# Mutating a minibinder against an archaeal ubiquitin-like domain-containing protein

Target, a ubiquitin-like domain-containing protein from Archaea: MMMRVKIVSAIGGDAWDMDVRPDMKIKKVKEEVAKRKKVPEDAISIAFRGFQVNDDRTIEELGVEEGDKLYVIVRATGG

Starting binder: SEEEEREEKRDIHEAIVLTIIFAILALLPAGVSSEELKRKFKTLMRIFNASLRKEKISEGMKREGERRIRRTYREVLKKVKEREQ

In silico complex, binder last:
Amino acid sequence: MMMRVKIVSAIGGDAWDMDVRPDMKIKKVKEEVAKRKKVPEDAISIAFRGFQVNDDRTIEELGVEEGDKLYVIVRATGG
Amino acid sequence: SEEEEREEKRDIHEAIVLTIIFAILALLPAGVSSEELKRKFKTLMRIFNASLRKEKISEGMKREGERRIRRTYREVLKKVKEREQ
Repeated sequence: MMMRVKIVSAIGGDAWDMDVRPDMKIKKVKEEVAKRKKVPEDAISIAFRGFQVNDDRTIEELGVEEGDKLYVIVRATGG
Repeated sequence: SEEEEREEKRDIHEAIVLTIIFAILALLPAGVSSEELKRKFKTLMRIFNASLRKEKISEGMKREGERRIRRTYREVLKKVKEREQ
């Protein structure tokens, strides 16, 4: 079962909805964000409720609920 | 509600601070000179301040975020200068 969360870029103002499963890992969220932002996956970090979250944590482990925001932090590479 | 708004501002402030911190940290493996690091830091601080102004972040939170960013900058600058010796 999917729930809808809001993905928010902290700088630049980009925001979009993403359907996620409770057992989905943050690594999977980063993969989808990387595709959208056209950046390497390892340049992305995800923050939830003010804390950076590990790739191996799942949506349900973090306590993410329908409509919650996940913040995207894109790290400059080589630059 | 006011509580929800304060919580959201805290969350977006943290995301902005982390974005700037990670941009500074990335400059170390990028091999930039201490002069280039200083120039990029000035640019990053302009971005930080503009982002906080857009989000109407309080002066107290702004000062706290700035202290964290400057701490990171000092640590990276130290390592870059050591590399230049």

Every structure and every effect on binding described here comes from computation, not experiment.

## Mutant 1: D11→F, T19→M, F22→S

Do the first-helix mutations D11→F, T19→M and F22→S weaken the starting binder's predicted binding?

Result: Yes, it is weaker. An acid and a small polar residue become hydrophobic, while an aromatic ring gives way to serine. Neither binder docks reliably, so contacts cannot explain the loss. The starting design remains the incumbent, the best so far.

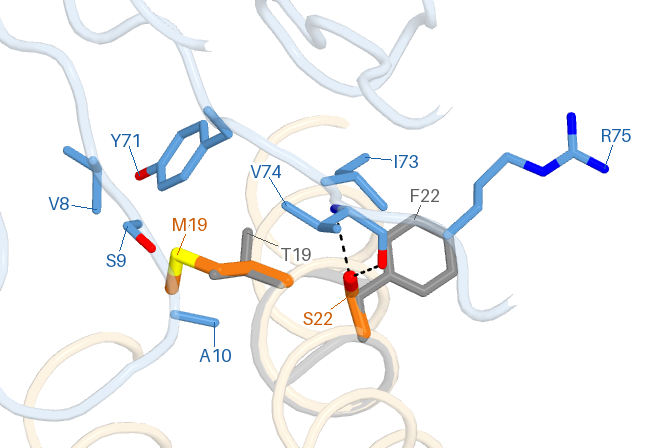
F22→S and T19→M near target V8, Y71, I73 and V74, with old side chains gray, new ones orange and target residues blue. Here and below, any dashes link polar atoms that lie close in one sampled model; the text counts only contacts that most of the models share.

## Mutant 2: A15→N, T19→P, I47→P

Relative to the incumbent, would A15→N, T19→P and I47→P be expected to raise or lower binding?

Result: Lower it, most likely. Each binder helix receives a proline, which interrupts backbone hydrogen bonding. That may strain the fold, though no dependable pose supports the inference.

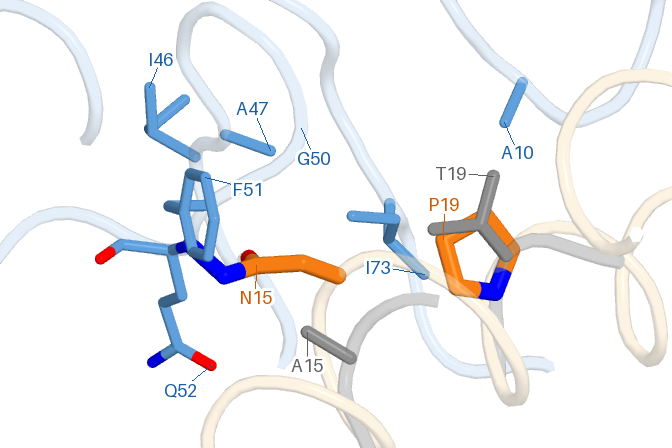
A15→N and T19→P near target A10, F51, Q52 and I73.

## Mutant 3: E14→H, K40→T

Is the mutant with E14→H and K40→T predicted to bind better or worse than the incumbent?

Result: Worse. Each binder helix loses a charged residue, but with the docking uncertain, the cause is unknown.

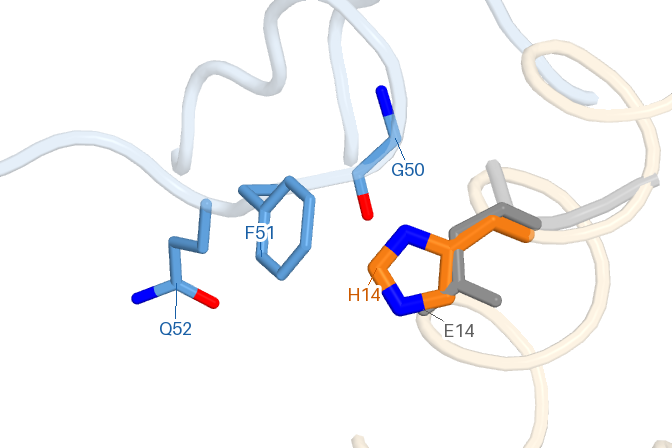
E14→H near target G50, F51 and Q52.

## Mutant 4: L18→R

Is the computed effect of L18→R on affinity positive, negative or null?

Result: Negative. A charge replaces a hydrophobic side chain on the binder's first helix. The position may prefer a nonpolar residue, although neither design shows a reliable partner for it.

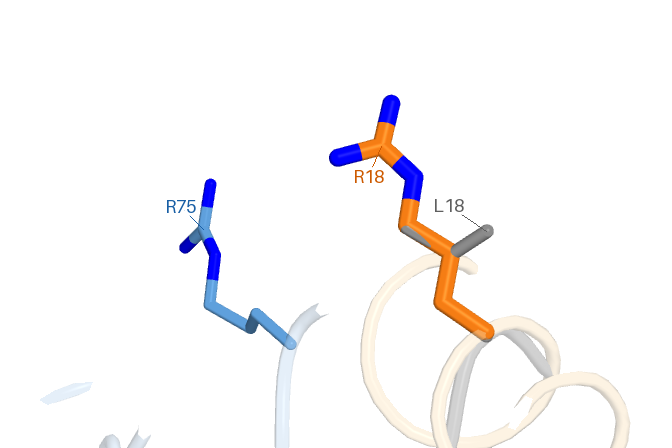
L18→R near target R75, with the old binder laid onto the new pose.

## Mutant 5: A30→N

How does A30→N compare with the incumbent in predicted binding?

Result: It probably matches it. Adding a polar amide late in the binder's first helix leaves the pose unresolved, and the mutation is not kept.

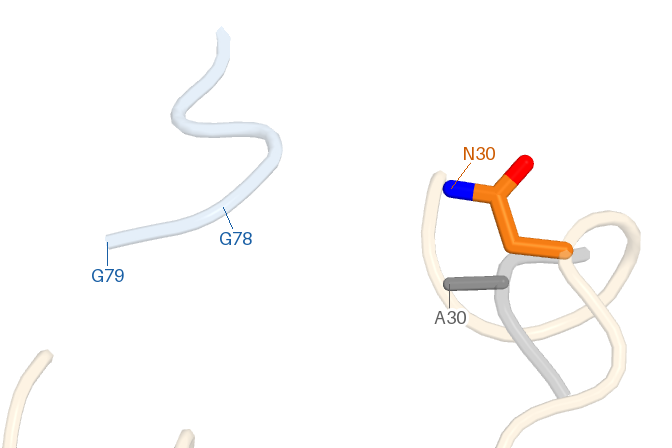
A30→N near target G78 and G79.

## Mutant 6: D11→H, A26→V

Do D11→H and A26→V make this a weaker binder in the model?

Result: No, predicted binding is about the same. The first helix loses an acid and gains some hydrophobic bulk, yet still finds no definite place on the target. Neither mutation is kept.

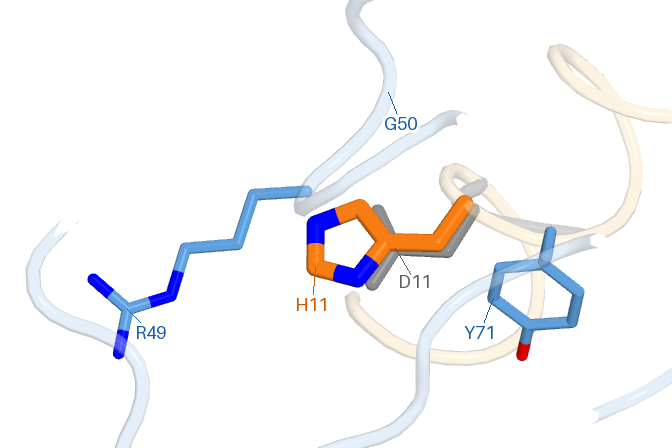
D11→H near target R49, G50 and Y71.

## Mutant 7: D11→W

Would D11→W be expected to raise or lower binding relative to the incumbent?

Result: Lower it, most likely. A bulky indole replaces a short carboxylate, with no trustworthy contacts to show whether size or charge matters.

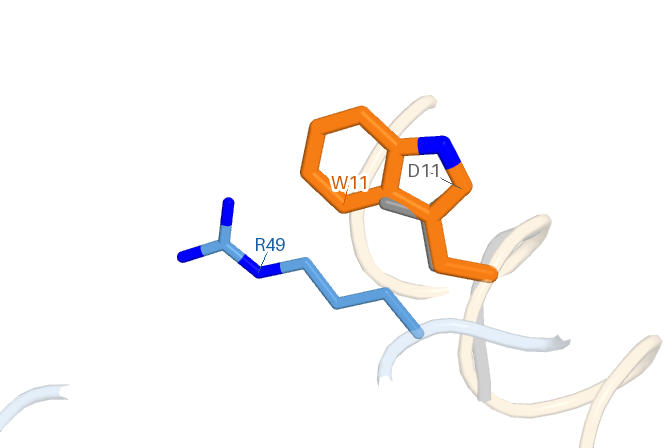
D11→W near target R49, with the old binder laid onto the new pose.

## Mutant 8: D11→K, I20→M

Is the mutant with D11→K and I20→M predicted to bind better or worse than the incumbent?

Result: Worse. The charge at binder position 11 reverses, and a branched hydrophobic residue becomes a flexible one. The pose stays uncertain, and neither mutation can be singled out.

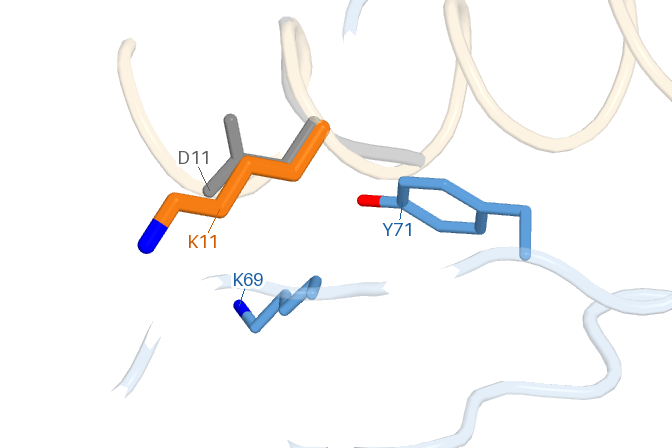
D11→K near target K69 and Y71.

## Mutant 9: E8→A, I12→L, L18→F

Is the modelled effect of E8→A, I12→L and L18→F on affinity positive, negative or null?

Result: Negative. The binder's first helix loses a charge and has two hydrophobic side chains reshaped. No settled interface explains the decline.

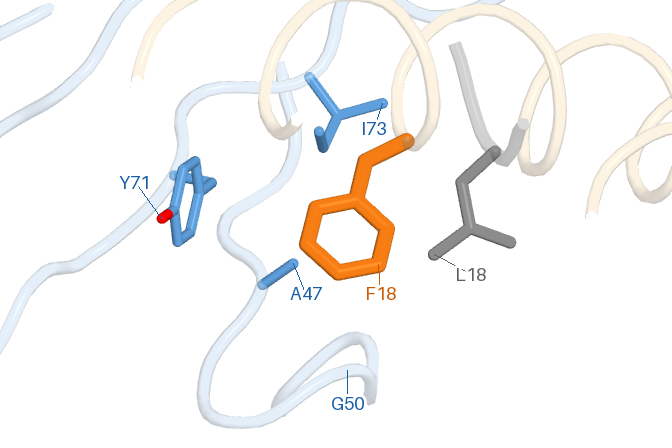
L18→F near target A47, G50, Y71 and I73.

## Mutant 10: F22→V

How does F22→V compare with the incumbent in predicted binding?

Result: It probably performs about equally. Losing the ring costs little here, perhaps because the binder has no defined pose in which to use it. The starting design stays the incumbent.

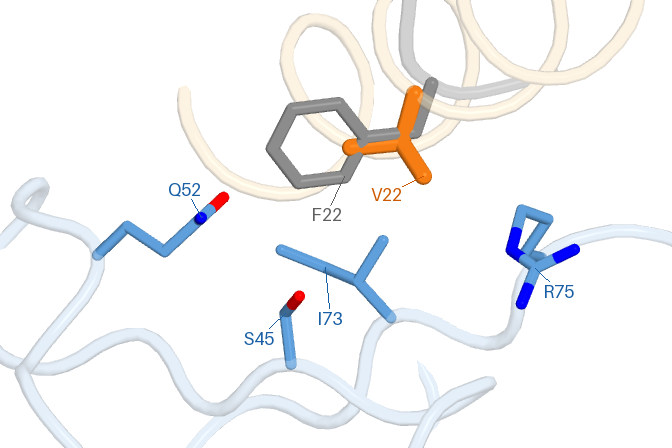
F22→V near target S45, Q52, I73 and R75.

## Mutant 11: T43→E

Does T43→E make this a weaker binder in the model?

Result: No, a stronger one is predicted, and it becomes the incumbent. A defined pose emerges: binder L18 lies against target Y71, T19 against target V74, and F22 against target F51, Q52 and I73.

E43 itself, on the binder's second helix, makes no lasting contact with the target. Glutamate suits helices better than threonine does, so it may help indirectly by steadying the fold.

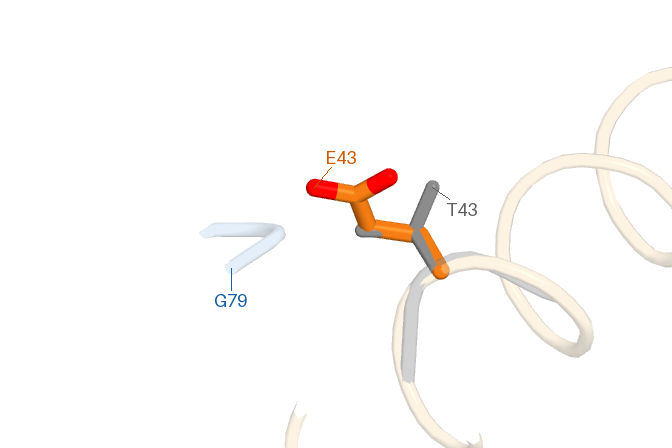
T43→E with target G79, the old binder laid onto the new pose.

## Mutant 12: L18→F, F22→L, I47→V

Relative to the new incumbent, would L18→F, F22→L and I47→V be expected to raise or lower binding?

Result: Lower it, most likely by a wide margin. The defined pose disappears. Binder L18, which meets target Y71 in the incumbent, grows larger, while binder F22 loses the ring that covers target F51, Q52 and I73. Disturbed packing is a plausible cause, though a contribution from binder position 47, which holds no steady contact, cannot be excluded.

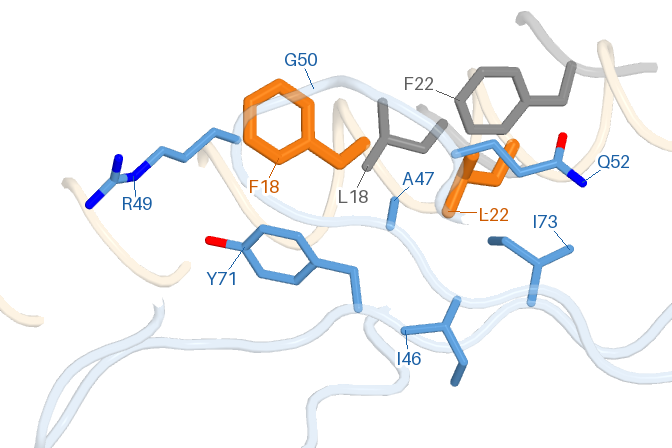
F22→L and L18→F near target A47, Q52, Y71 and I73.

## Mutant 13: T19→Q

Is the T19→Q mutant predicted to bind better or worse than the incumbent?

Result: Worse. The binder's compact T19 rests on target V74, a strand residue. With the longer, more polar glutamine, the binder no longer docks reliably, suggesting that this incumbent depends on that small contact.

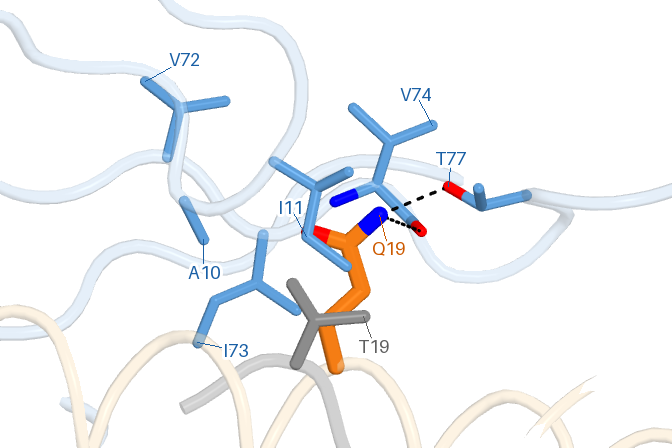
T19→Q near target A10, I73 and V74.

## Mutant 14: H13→V

Is the computed effect of H13→V on affinity positive, negative or null?

Result: Strongly negative. Binder H13 has no consistent target partner, yet replacing it leaves the pose uncertain. Contacts do not explain this; beta-branched valine may disturb the first helix, which presents the binding face.

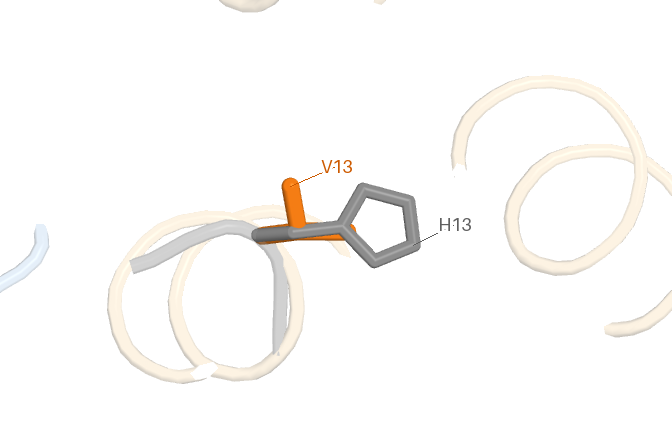
H13→V laid onto the earlier pose, with no target residue close enough to draw.

## Mutant 15: A23→W, A30→K

How does the mutant with A23→W and A30→K compare with the incumbent in predicted binding?

Result: It probably outperforms it, and both mutations carry forward. Binder A23 only grazes target A76, whereas W23 spreads across target V74, R75 and A76 and hydrogen-bonds to the V74 backbone. Tryptophan's broad ring and polar NH suit a place where a strand runs into a loop and leaves backbone accessible.

Binder K30 has no stable contact here, and binder D11 loses its salt bridge to target K6. W23 is the likelier source of the gain, but it is not tested alone.

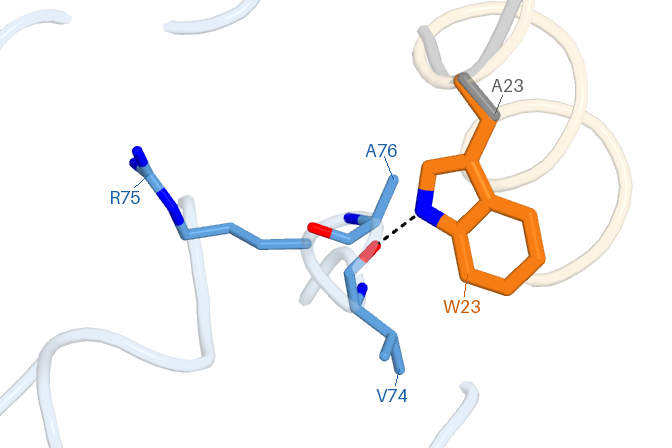
A23→W near target V74, R75 and A76.

## Mutant 16: L37→F

Does L37→F weaken predicted binding relative to the incumbent?

Result: Yes, it is weaker. Neither side chain at this second-helix position steadily engages the target, but the binder shifts. Its D11 gives up packing with target V8 and K69, and the K69 salt bridge, to lie against target R49. Binder E8 takes over the bridge, and binder I12 reaches target Y71. The larger ring may alter how the helices fit together.

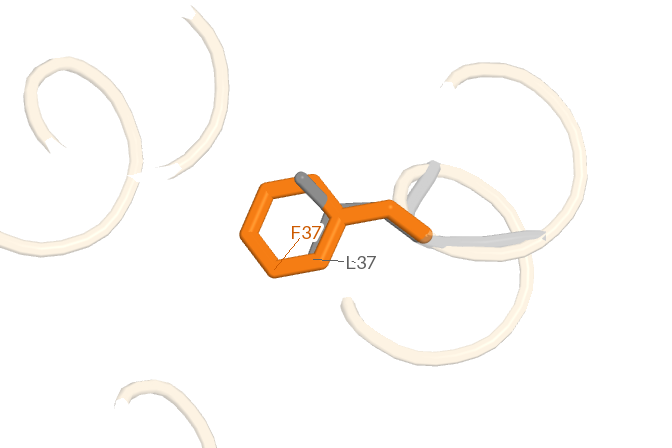
L37→F, the old binder laid onto the new pose, with no target residue close enough to draw.

## Mutant 17: L25→R

Would L25→R be expected to raise or lower binding relative to the incumbent?

Result: Lower it, most likely. This first-helix position lacks a persistent target contact before and after, yet the pose moves again. Binder D11 leaves target V8 and K69 for target R49 and Y71, while binder E8 forms the salt bridge to target K69. Two similar shifts accompanying two losses suggest that the incumbent's alignment is preferred.

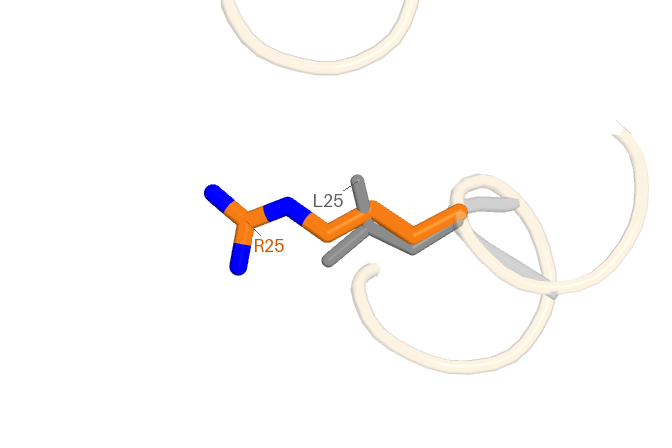
L25→R, the old binder laid onto the new pose, with no target residue in drawing range.

## Mutant 18: E8→L, T19→Q, S34→A

Is the mutant with E8→L, T19→Q and S34→A predicted to bind better or worse than the incumbent?

Result: Far better, and all three mutations are kept. Binder Q19 preserves threonine's packing against target I73 and V74 and adds a hydrogen bond to the V74 backbone, while binder F22 gains contact with target G50. Binder E8 skims target G13 and A15, and L8 brushes only the latter. Position 34, on the binder's second helix, has no steady contact either way.

T19→Q alone lowers predicted binding in mutant 13, so its value appears to depend on context. Binder W23 may now hold the helix where the amide can reach the backbone, or losing binder E8 may remove a rival for target K69. The mutations' contributions cannot be separated.

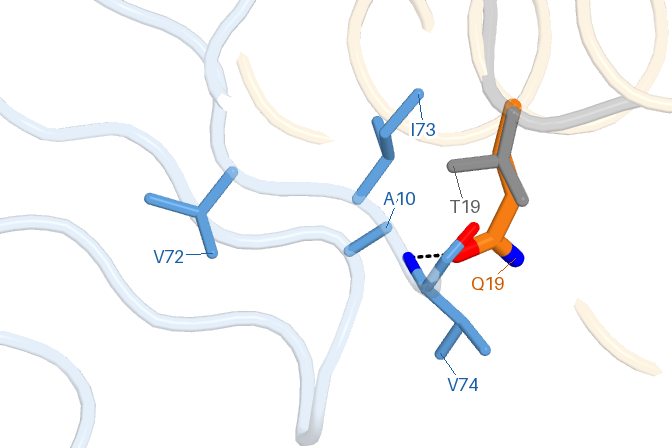
T19→Q near target A10, V72, I73 and V74.

## What this target wants from a binder

The best design overall is mutant 18, which carries E8→L, T19→Q, A23→W, A30→K, S34→A and T43→E. It has a confidently modelled interface and far better predicted binding than the start.

Final binder: SEEEERELKRDIHEAIVLQIIFWILALLPKGVSAEELKRKFKELMRIFNASLRKEKISEGMKREGERRIRRTYREVLKKVKEREQ

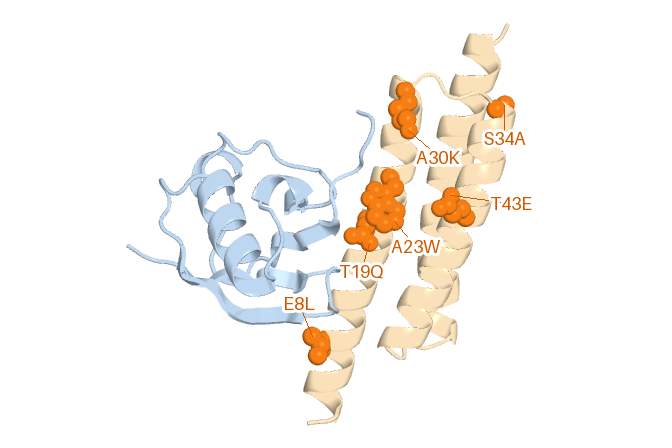
The final complex, with the target pale blue, the binder pale orange and side chains that differ from the start as orange spheres.

The predictions favor an interface carried by the binder's first helix. At its center are a leucine at 18 against target Y71 and an aromatic ring at 22 over target A47, G50, F51, Q52 and I73. Beside them, they favor side chains that both pack and hydrogen-bond: binder W23 and, in its company, Q19 each engage the backbone of target V74.

Earlier in the helix, the favored design pairs acids with lysines, binder E7 with target K6 and binder D11 with target K69. Binder I12, E14, A15 and K30 add packing against target G13, Y71, A10 and G78, respectively. Away from the interface, glutamate is preferred to threonine at binder position 43.

The predictions argue against helix prolines and against reshaping binder positions 18 and 22 together, though both are tried only alongside other mutations. They also disfavor D11→W, L18→R, H13→V, L25→R and L37→F. The last three show that binder positions with no steady target contact can still unsettle the modelled pose.